A binder for this site has to solve two chemical problems at once. The target, a putative transposase DNA-binding domain protein from Bacillota, offers a largely helical surface rich in arginine and lysine, alongside a patch of tyrosine, leucine and alanine. Charges need partners, and nonpolar surfaces need cover.

Target sequence: MGEIHGIAAVADTGEALVVTSRKLRSVKRLRNKKFKEIYQKRSRCKKGSRKWKKYTCAIARIGSKTDNQQRDILHKMSHKFVAWANDQGVKTTVVGDVEGVQRNTSRRNKKNLKQKRHSRGLNQKMSQWPFGLLLAYLTYKLAALGIDLIKIDESYTTQTCPVCGRKKKPSGRMYQCHCGYTCHRDVHGARNIYAKHKYGEIRALDWSIENIKYLRPAS

Starting binder, a 67-residue minibinder with two helices joined by a loop: NRKEKLLKVFEEIEEFFQEFFKEKIKEFIEFVDENGDLTAEDIKEIVAIFAKQFIDEVEEMERVLFQ

Co-folded model of the target and the binder:
């Protein structure tokens, strides 16, 4: 759950794929820890001094190392997904974000406003959005194989039972509905996204998910 | 339709790098604003880091496209 970040997909061949990496979260946590330590040490230096500038360069190097680690993981994850999609013979991929990461719809358009420029702190801005970058990699890698990637509105896809239509927020690794339907949480979201795209609504599939393949990139 | 497929690939490549540069330039500007008084040598090192990241993305893209 909170330590698993990845891709979940289903194909109408009956195959499902879950690609995960626990390292994405670990890389971010380690970076944040190192940043905290270095900023604390730098705060005791006179601004502009040689030591102050030394710590500033260290921040940039740690950020670069972290970016490279994240990029490597995302390339490996996208490669595994693209290879799987190609083996399935699909021409259109519908991808769900099993993390439920949304854009910031909290942004009011009118007078965007009261947002503070202070939110531009380096340690906050040095972090990549792993899912946005992952989707960018998936898009061009799939395009190279003639496969379209479609991002779909995920509203209620993780909450909706495809059997009875009741909405329930998932807890834990399994989605469970009062009607007796159960499914792996990651696959549940992906199958609902498929149904929403294919049928225009969340409903039962015309076929069964027969196999779930779990992949993790080597580190 | 071959032409259409090729154009689609180039459009996605173009969009990827547009977003890549946009994000990296934003990060660079924010870093300079936060840490002012960087020497020319500091700036050169940061630009070298960015250039390496760009080259790495081009190399991965080449690998994907030409196998």
């Amino acid at each position: 759950m909170g330590e698993i970040h990845g891709i979940a997909a289903v194909a109408d061949t009956g195959e499902a794929l879950v690609v995960t990496s626990r390292k994405l979260r670990s890389v971010k946590r380690l970076r944040n820890k190192k940043f905290k330590e270095i900023y604390q040490k730098r705060s005791r230096c006179k601004k502009g001094s040689r030591k102050w500038k030394k710590y500033t360069c260290a921040i940039a190097r740690i950020g670069s190392k972290t970016d490279n680690q994240q990029r490597d993981i995302l390339h490996k994850m996208s490669h595994k997904f693209v290879a799987w999609a190609n083996d399935q013979g699909v021409k259109t991929t519908v991808v769900g974000d099993v993390e439920g990461v949304q854009r910031n719809t909290s942004r009011r358009n009118k007078k965007n406003l009261k947002q503070k420029r202070h939110s531009r702190g380096l340690n906050q801005k040095m972090s990549q959005w792993p899912f946005g970058l992952l989707l960018a990699y998936l898009t061009y890698k799939l395009a190279a194989l003639g496969i379209d990637l479609i991002k779909i509105d995920e509203s209620y896809t993780t909450q909706t039972c495809p059997v009875c239509g009741r909405k329930k927020k998932p807890s834990g690794r399994m989605y469970q509905c009062h009607c007796g339907y159960t499914c792996h949480r990651d696959v549940h979201g992906a199958r609902n996204i498929y149904a929403k795209h294919k049928y225009g609504e969340i409903r039962a599939l015309d076929w069964s998910i027969e196999n779930i393949k779990y992949l993790r990139p080597a580190s | 339709n071959r032409k259409e497929k090729l154009l689609k690939v180039f459009e996605e490549i173009e969009e990827f790098f547009q977003e890549f540069f946009k994000e990296k330039i934003k990060e660079f500007i924010e870093f300079v604003d936060e840490n002012g008084d960087l020497t020319a040598e500091d700036i050169k090192e940061i630009v070298a880091i960015f250039a390496k990241q760009f080259i790495d993305e081009v190399e991965e893209m080449e690998r994907v496209l030409f196998q």

All structures here are computer models, and every effect on binding is a prediction from those models, not a measurement. Each design makes one or more swaps in the incumbent, the best binder so far, and is compared with it.

## Design 1: E60D

In the binder's second helix, E60 rests against target H75 and forms a salt bridge with K141. With aspartate there, predicted affinity is lower, and no reliable pose emerges. The charge is unchanged, so the shorter side chain may simply lack the reach. The starting binder remains the incumbent.

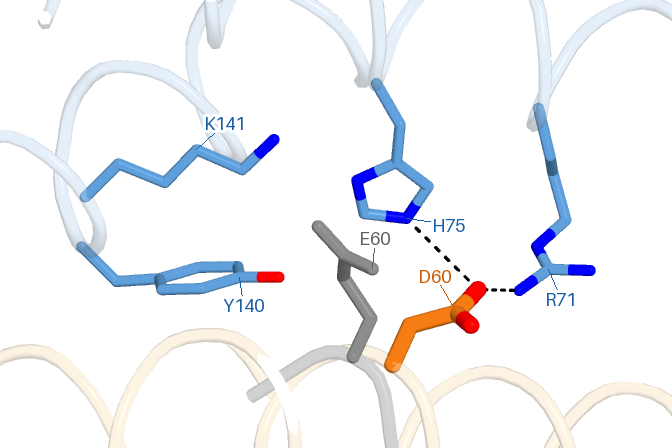
E60D near target R71, H75, Y140 and K141, with the old side chain gray, the new one orange and target residues blue. Here and below, any dashes link polar atoms that lie close in one sampled model; the text follows the consensus of the predictions, so the two can differ.

## Design 2: E23P

This swap puts proline in the first helix, where E23 lies against target W129. Predicted affinity is essentially unchanged, and the incumbent stays. P23 finds no lasting partner and the pose shifts: binder F20 gains target G132, L133 and A136, while V9, E12 and F16 each lose a contact. Gains and losses may cancel.

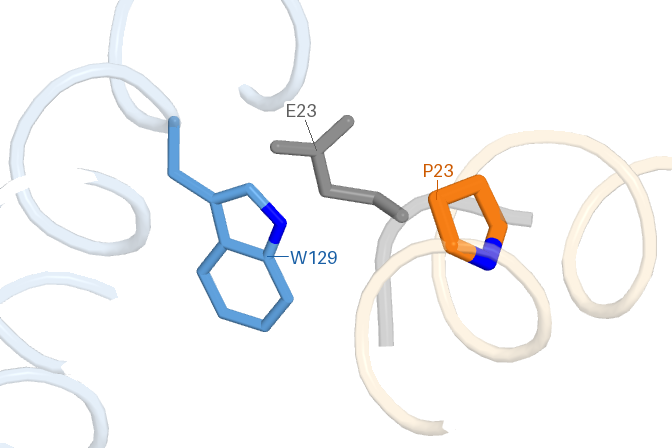
E23P beside target W129.

## Design 3: E57V

Binder E57, in the second helix, forms a salt bridge with target R71, hydrogen-bonds to H75 and Y137, and packs against R71 and Y137. Valine comes out behind in the prediction and is dropped. Its pose is uncertain, but a nonpolar side chain cannot supply those polar bonds, which probably explains the loss.

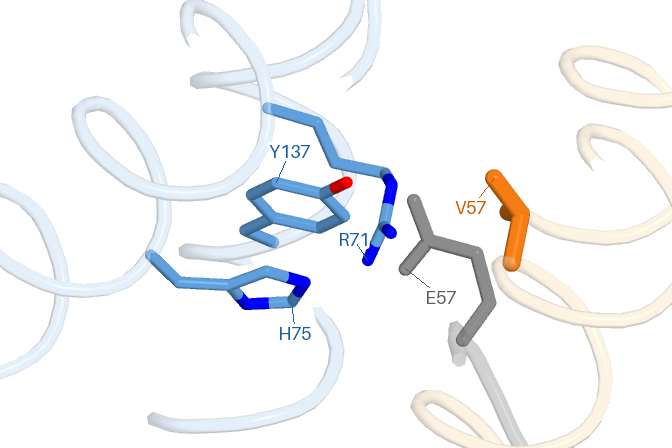
E57V with target R71, H75 and Y137.

## Design 4: E27Q

E27, on the first helix, sits close to another negative charge, target D67. Swapping it for glutamine leaves the modelled interaction about as strong as before, so the incumbent holds. Q27 only grazes D67 and W129. The repulsion apparently costs little.

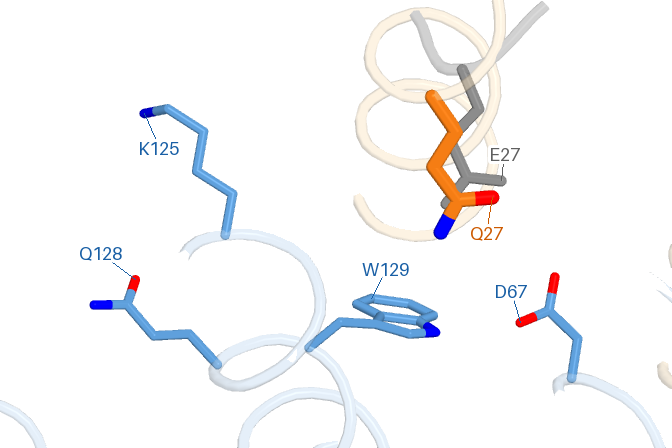
E27Q among target D67, K125, Q128 and W129.

## Design 5: M61Y

Near the end of the second helix, M61 leans on target Y140. With tyrosine in its place, the modelled interaction gets weaker and the swap is discarded. The binder cannot be placed with confidence. A rigid ring may fit against Y140 less readily than flexible methionine.

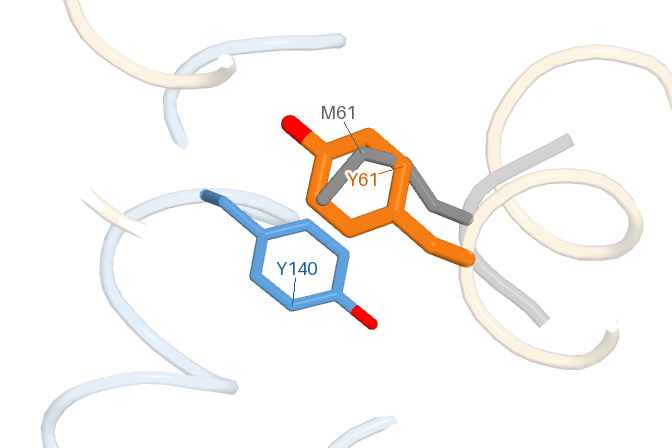
M61Y next to target Y140.

## Design 6: L38S, M61W, R63S

Binder L38, in the loop, brushes target T56; M61 contacts Y140; and R63 lies near the like-charged K141. Predicted affinity decreases with these three swaps, and none is kept. There is no dependable pose. A second aromatic at position 61 fits the idea of crowding, though either serine could also be responsible.

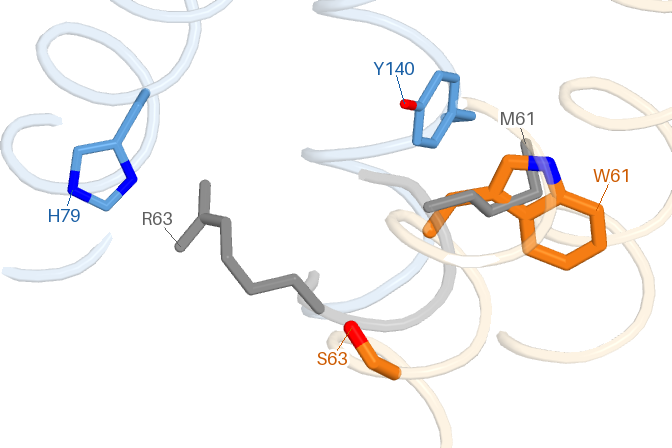
M61W and R63S, laid onto the incumbent's pose, with target H79 and Y140.

## Design 7: I49V

This swap trims one carbon from I49, which meets target S64 from the second helix. The prediction puts it level with the incumbent, which stays. V49 scarcely reaches S64, and binder K24 loses its salt bridge to target D67. Neither contact seems decisive in this pose.

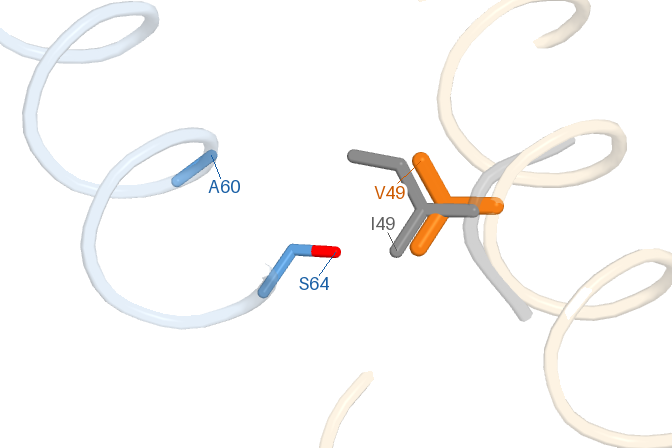
I49V near target A60 and S64.

## Design 8: E30Q

First-helix E30 has no persistent contact with the target. Replacing it with glutamine makes no appreciable difference to predicted affinity, and the swap is not adopted. Q30 also lacks a partner, which likely explains the indifference. The bridge from binder K24 to target D67 again disappears without evident cost.

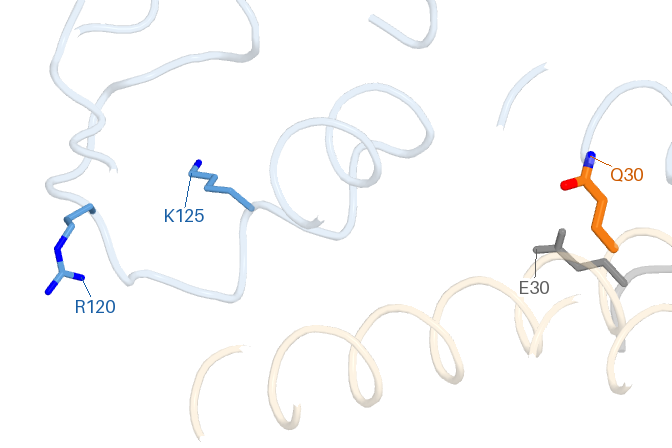
E30Q with target R120 and K125.

## Design 9: E27L, E30D, D56E

In the incumbent, E27 is near target D67, E30 has no steady partner, and second-helix D56 pairs with target R71. The three swaps together come out about even in the prediction and are set aside. L27 settles against target L122 and M126, D30 skims H118, and E56 keeps the salt bridge while adding packing on R71. These extra contacts do not explain the unchanged result.

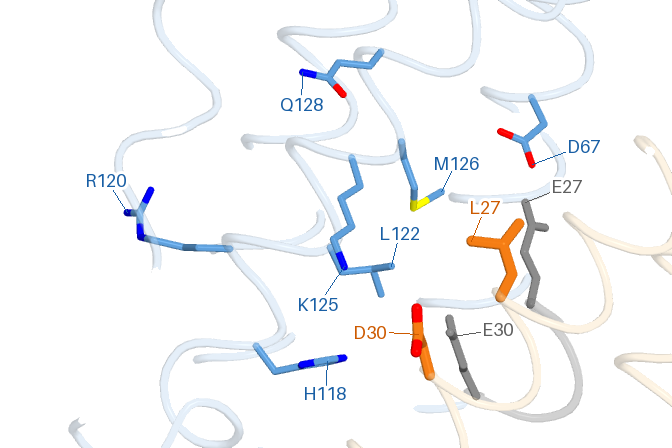
E27L and E30D among target D67, H118, R120, L122, K125, M126 and Q128.

## Design 10: F16Q, V32L, E60H

On the first helix, F16 covers target A136, Y137 and Y140, while V32 makes no regular contact. On the second, E60 engages target H75 and K141. Predicted affinity is much higher, and this design becomes the incumbent, carrying all three swaps forward.

The pose shifts. Q16 makes only glancing contact with target A136. L32 packs against T56 and I59 and has a backbone hydrogen bond with R42, while H60 lies against H75 and Y140. At the binder's N-terminal end, R2 gains a hydrogen bond to the backbone of target A144, L6 reaches A143, and V9 reaches Y140. Binder E12 leaves T139 and Y140, and E27 moves away from D67. Better overall seating is a plausible reason, but no single swap can take the credit.

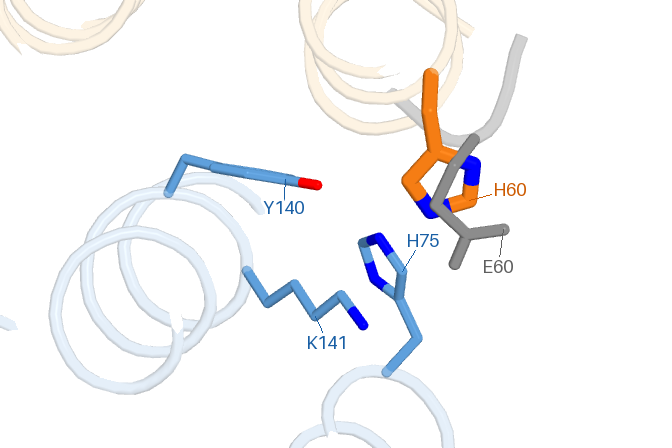
E60H with target H75, Y140 and K141.

## Design 11: F17Y

In the new incumbent, first-helix F17 nestles among target L133, A136, Y137 and Y140. Adding a hydroxyl is predicted to destabilize the complex severely, so phenylalanine stays. Y17 retains only L133. The binder shifts, picking up contacts with target G132, T56 and W52 but losing those of its R2, L6 and E27. The patch probably has no room, or no polar partner, for the hydroxyl.

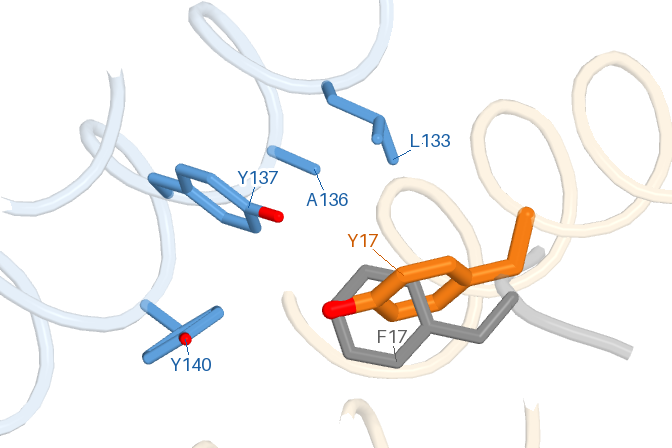
F17Y against target L133, A136, Y137 and Y140.

## Design 12: V9T, F20R, Q53E

Binder V9 touches target Y140 and A143, and F20 touches W129 and L133. Second-helix Q53 hydrogen-bonds to target S64 and D67 and packs on D67 and R71. The modelled interaction gets much weaker, and the design is rejected. No trustworthy pose is found. Two nonpolar contact residues turn polar, and an acid is introduced beside D67; any of these could contribute.

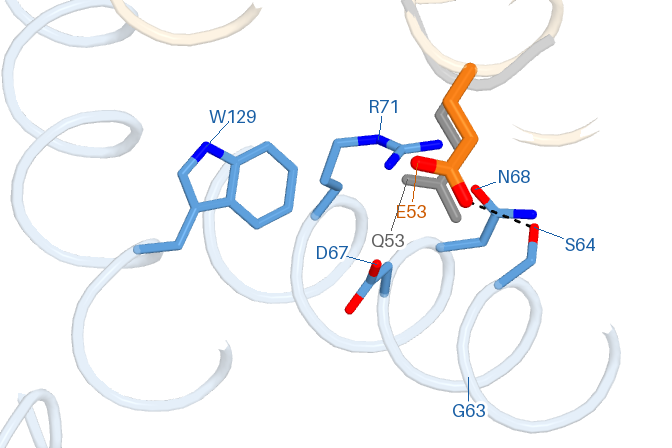
Q53E among target G63, S64, D67, N68, R71 and W129.

## Design 13: E27M

Binder E27 now rests on target K125. With methionine, predicted affinity hardly moves, and the incumbent is retained. M27 spreads across G121, L122 and K125; binder F20 gains target G132, while Q53 stops packing on R71. As with glutamine and leucine, the chemistry at position 27 seems to matter little.

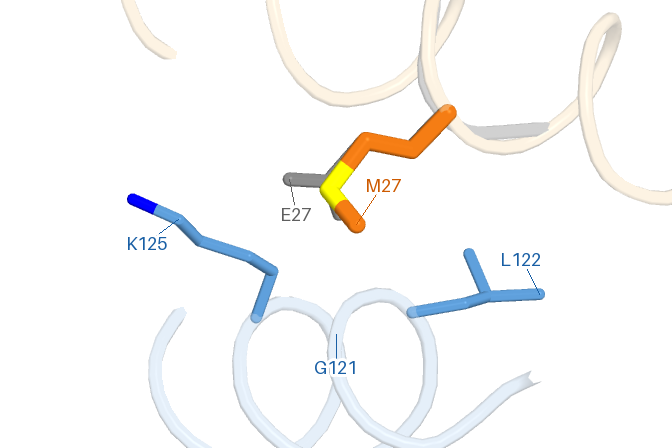
E27M beside target G121, L122 and K125.

## Design 14: D42E

Early in the second helix, D42 lies against target K53. Lengthening it to glutamate comes out far behind in the prediction, and aspartate is kept. The model settles on no convincing pose. The added carbon might misplace the charge, but the contacts do not account for so large a loss.

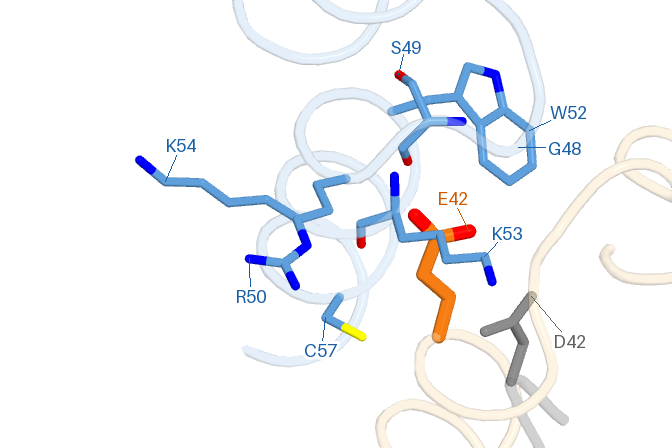
D42E, laid onto the incumbent's pose, near target G48, S49, R50, W52, K53, K54 and C57.

## Design 15: E57D

This swap shortens E57, which still pairs with target R71 and hydrogen-bonds to H75 and Y137. Predicted affinity increases, making this design the incumbent. D57 keeps the R71 salt bridge and both bonds to and packs on Y137, giving up the bond to H75 and the packing on R71.

As the pose adjusts, binder F20 gains target G132 and F31 gains T56 and I59, while I13 leaves Y140 and F28 leaves I59 and A60. Unlike valine, aspartate preserves the carboxylate, and its shorter reach may let the helices sit more comfortably.

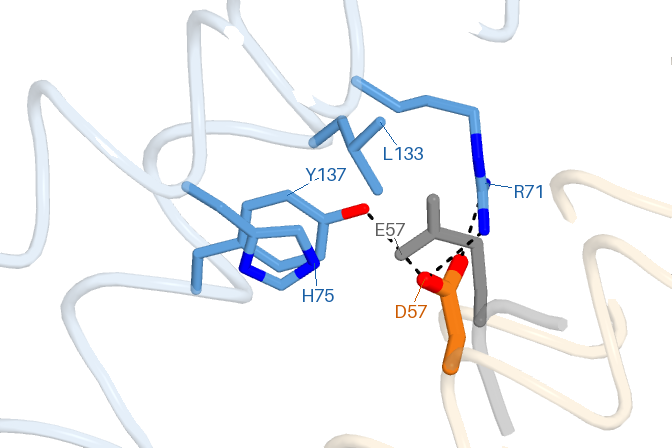
E57D with target R71, H75, L133 and Y137.

## Design 16: E27V, E30Q, D57L

Binder E27 now has no steady partner, E30 lightly touches target K116, R117 and S119, and D57 holds R71 and Y137. Predicted affinity is far lower with these swaps, so the incumbent stands. The pose is unresolved. Losing the acid at position 57 is the likeliest cause, since valine there also hurt and earlier swaps at 27 and 30 were neutral, but D57L is not tested alone.

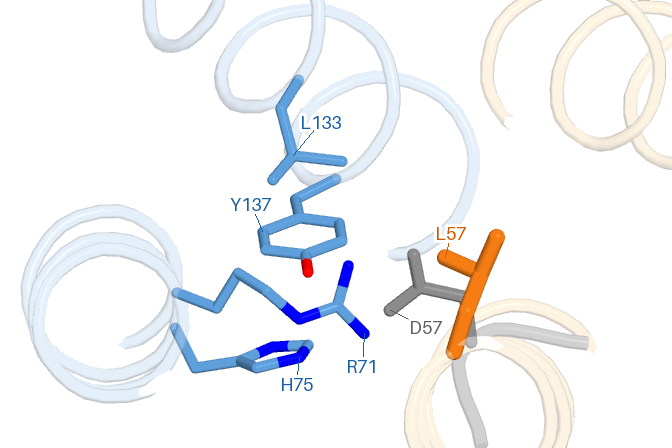
D57L, laid onto the incumbent's pose, with target R71, H75, L133 and Y137.

## Design 17: R2K, E34D, L38H

Binder R2 hydrogen-bonds to the backbone of target A144, first-helix E34 grazes K47 and S119, and loop residue L38 packs against T56 and C57. The combination is predicted to destabilize the complex greatly and is not carried forward. It yields no reliable pose. Lysine may not reproduce arginine's bond, and histidine may suit the loop contact poorly, but the effects cannot be separated.

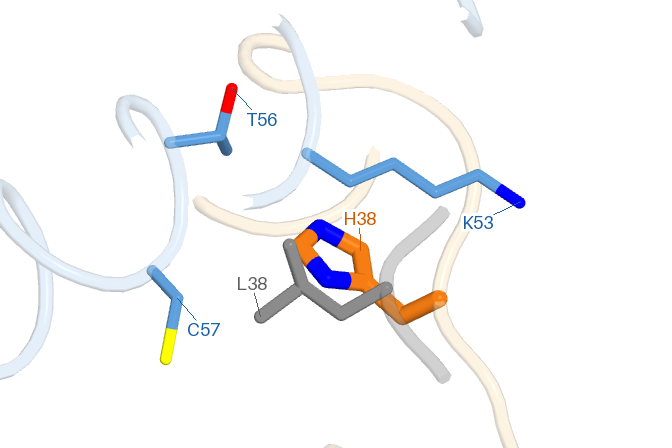
L38H, laid onto the incumbent's pose, near target K53, T56 and C57.

## What the target wants

The best binder is design 15, carrying F16Q, V32L, E57D and E60H. Its predicted affinity is much higher than that of the start, and its interface is modelled with confidence.

Final sequence: NRKEKLLKVFEEIEEQFQEFFKEKIKEFIEFLDENGDLTAEDIKEIVAIFAKQFIDDVEHMERVLFQ

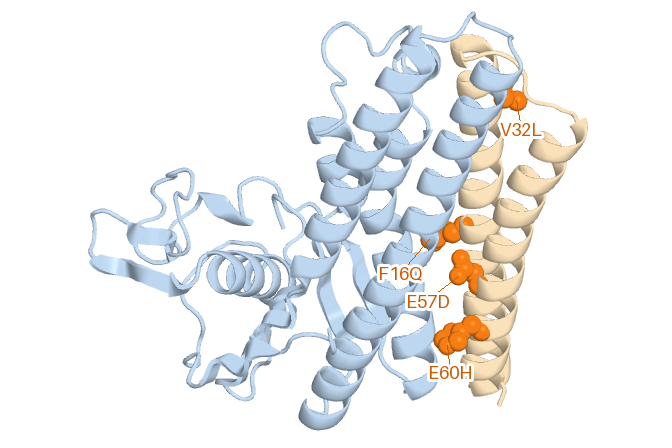
The final complex, with the target pale blue, the binder pale orange and side chains that differ from the start as orange spheres.

The predictions favor nonpolar cover for the target patch from L133 to A144. Binder F17 is central, flanked by L6, V9, I13 and F20, while H60, M61, V64 and L65 gather around target Y140. Binder F31, L38 and I46 cover a second patch between target T56 and R61.

Among polar contacts, the clearest modelled preference is an acid at binder position 57, ideally aspartate, facing target R71 and Y137. Binder D42 and E45 pair with target R61, and K24 with D67, though that last bridge appears dispensable in the starting pose. Binder R2, N35 and Q53 hydrogen-bond to target A144, R42 and N68, respectively, but their individual worth is untested.

The predictions argue against a hydroxyl on binder F17, a longer acid at 42, a nonpolar residue at 57, and, in the starting pose, aspartate at 60 or an aromatic at 61. Positions 23, 27, 30 and 49 tolerate the single swaps tried without a predicted gain. On this target, adding one carbon or one hydroxyl can matter more to the modelled interaction than removing a charge.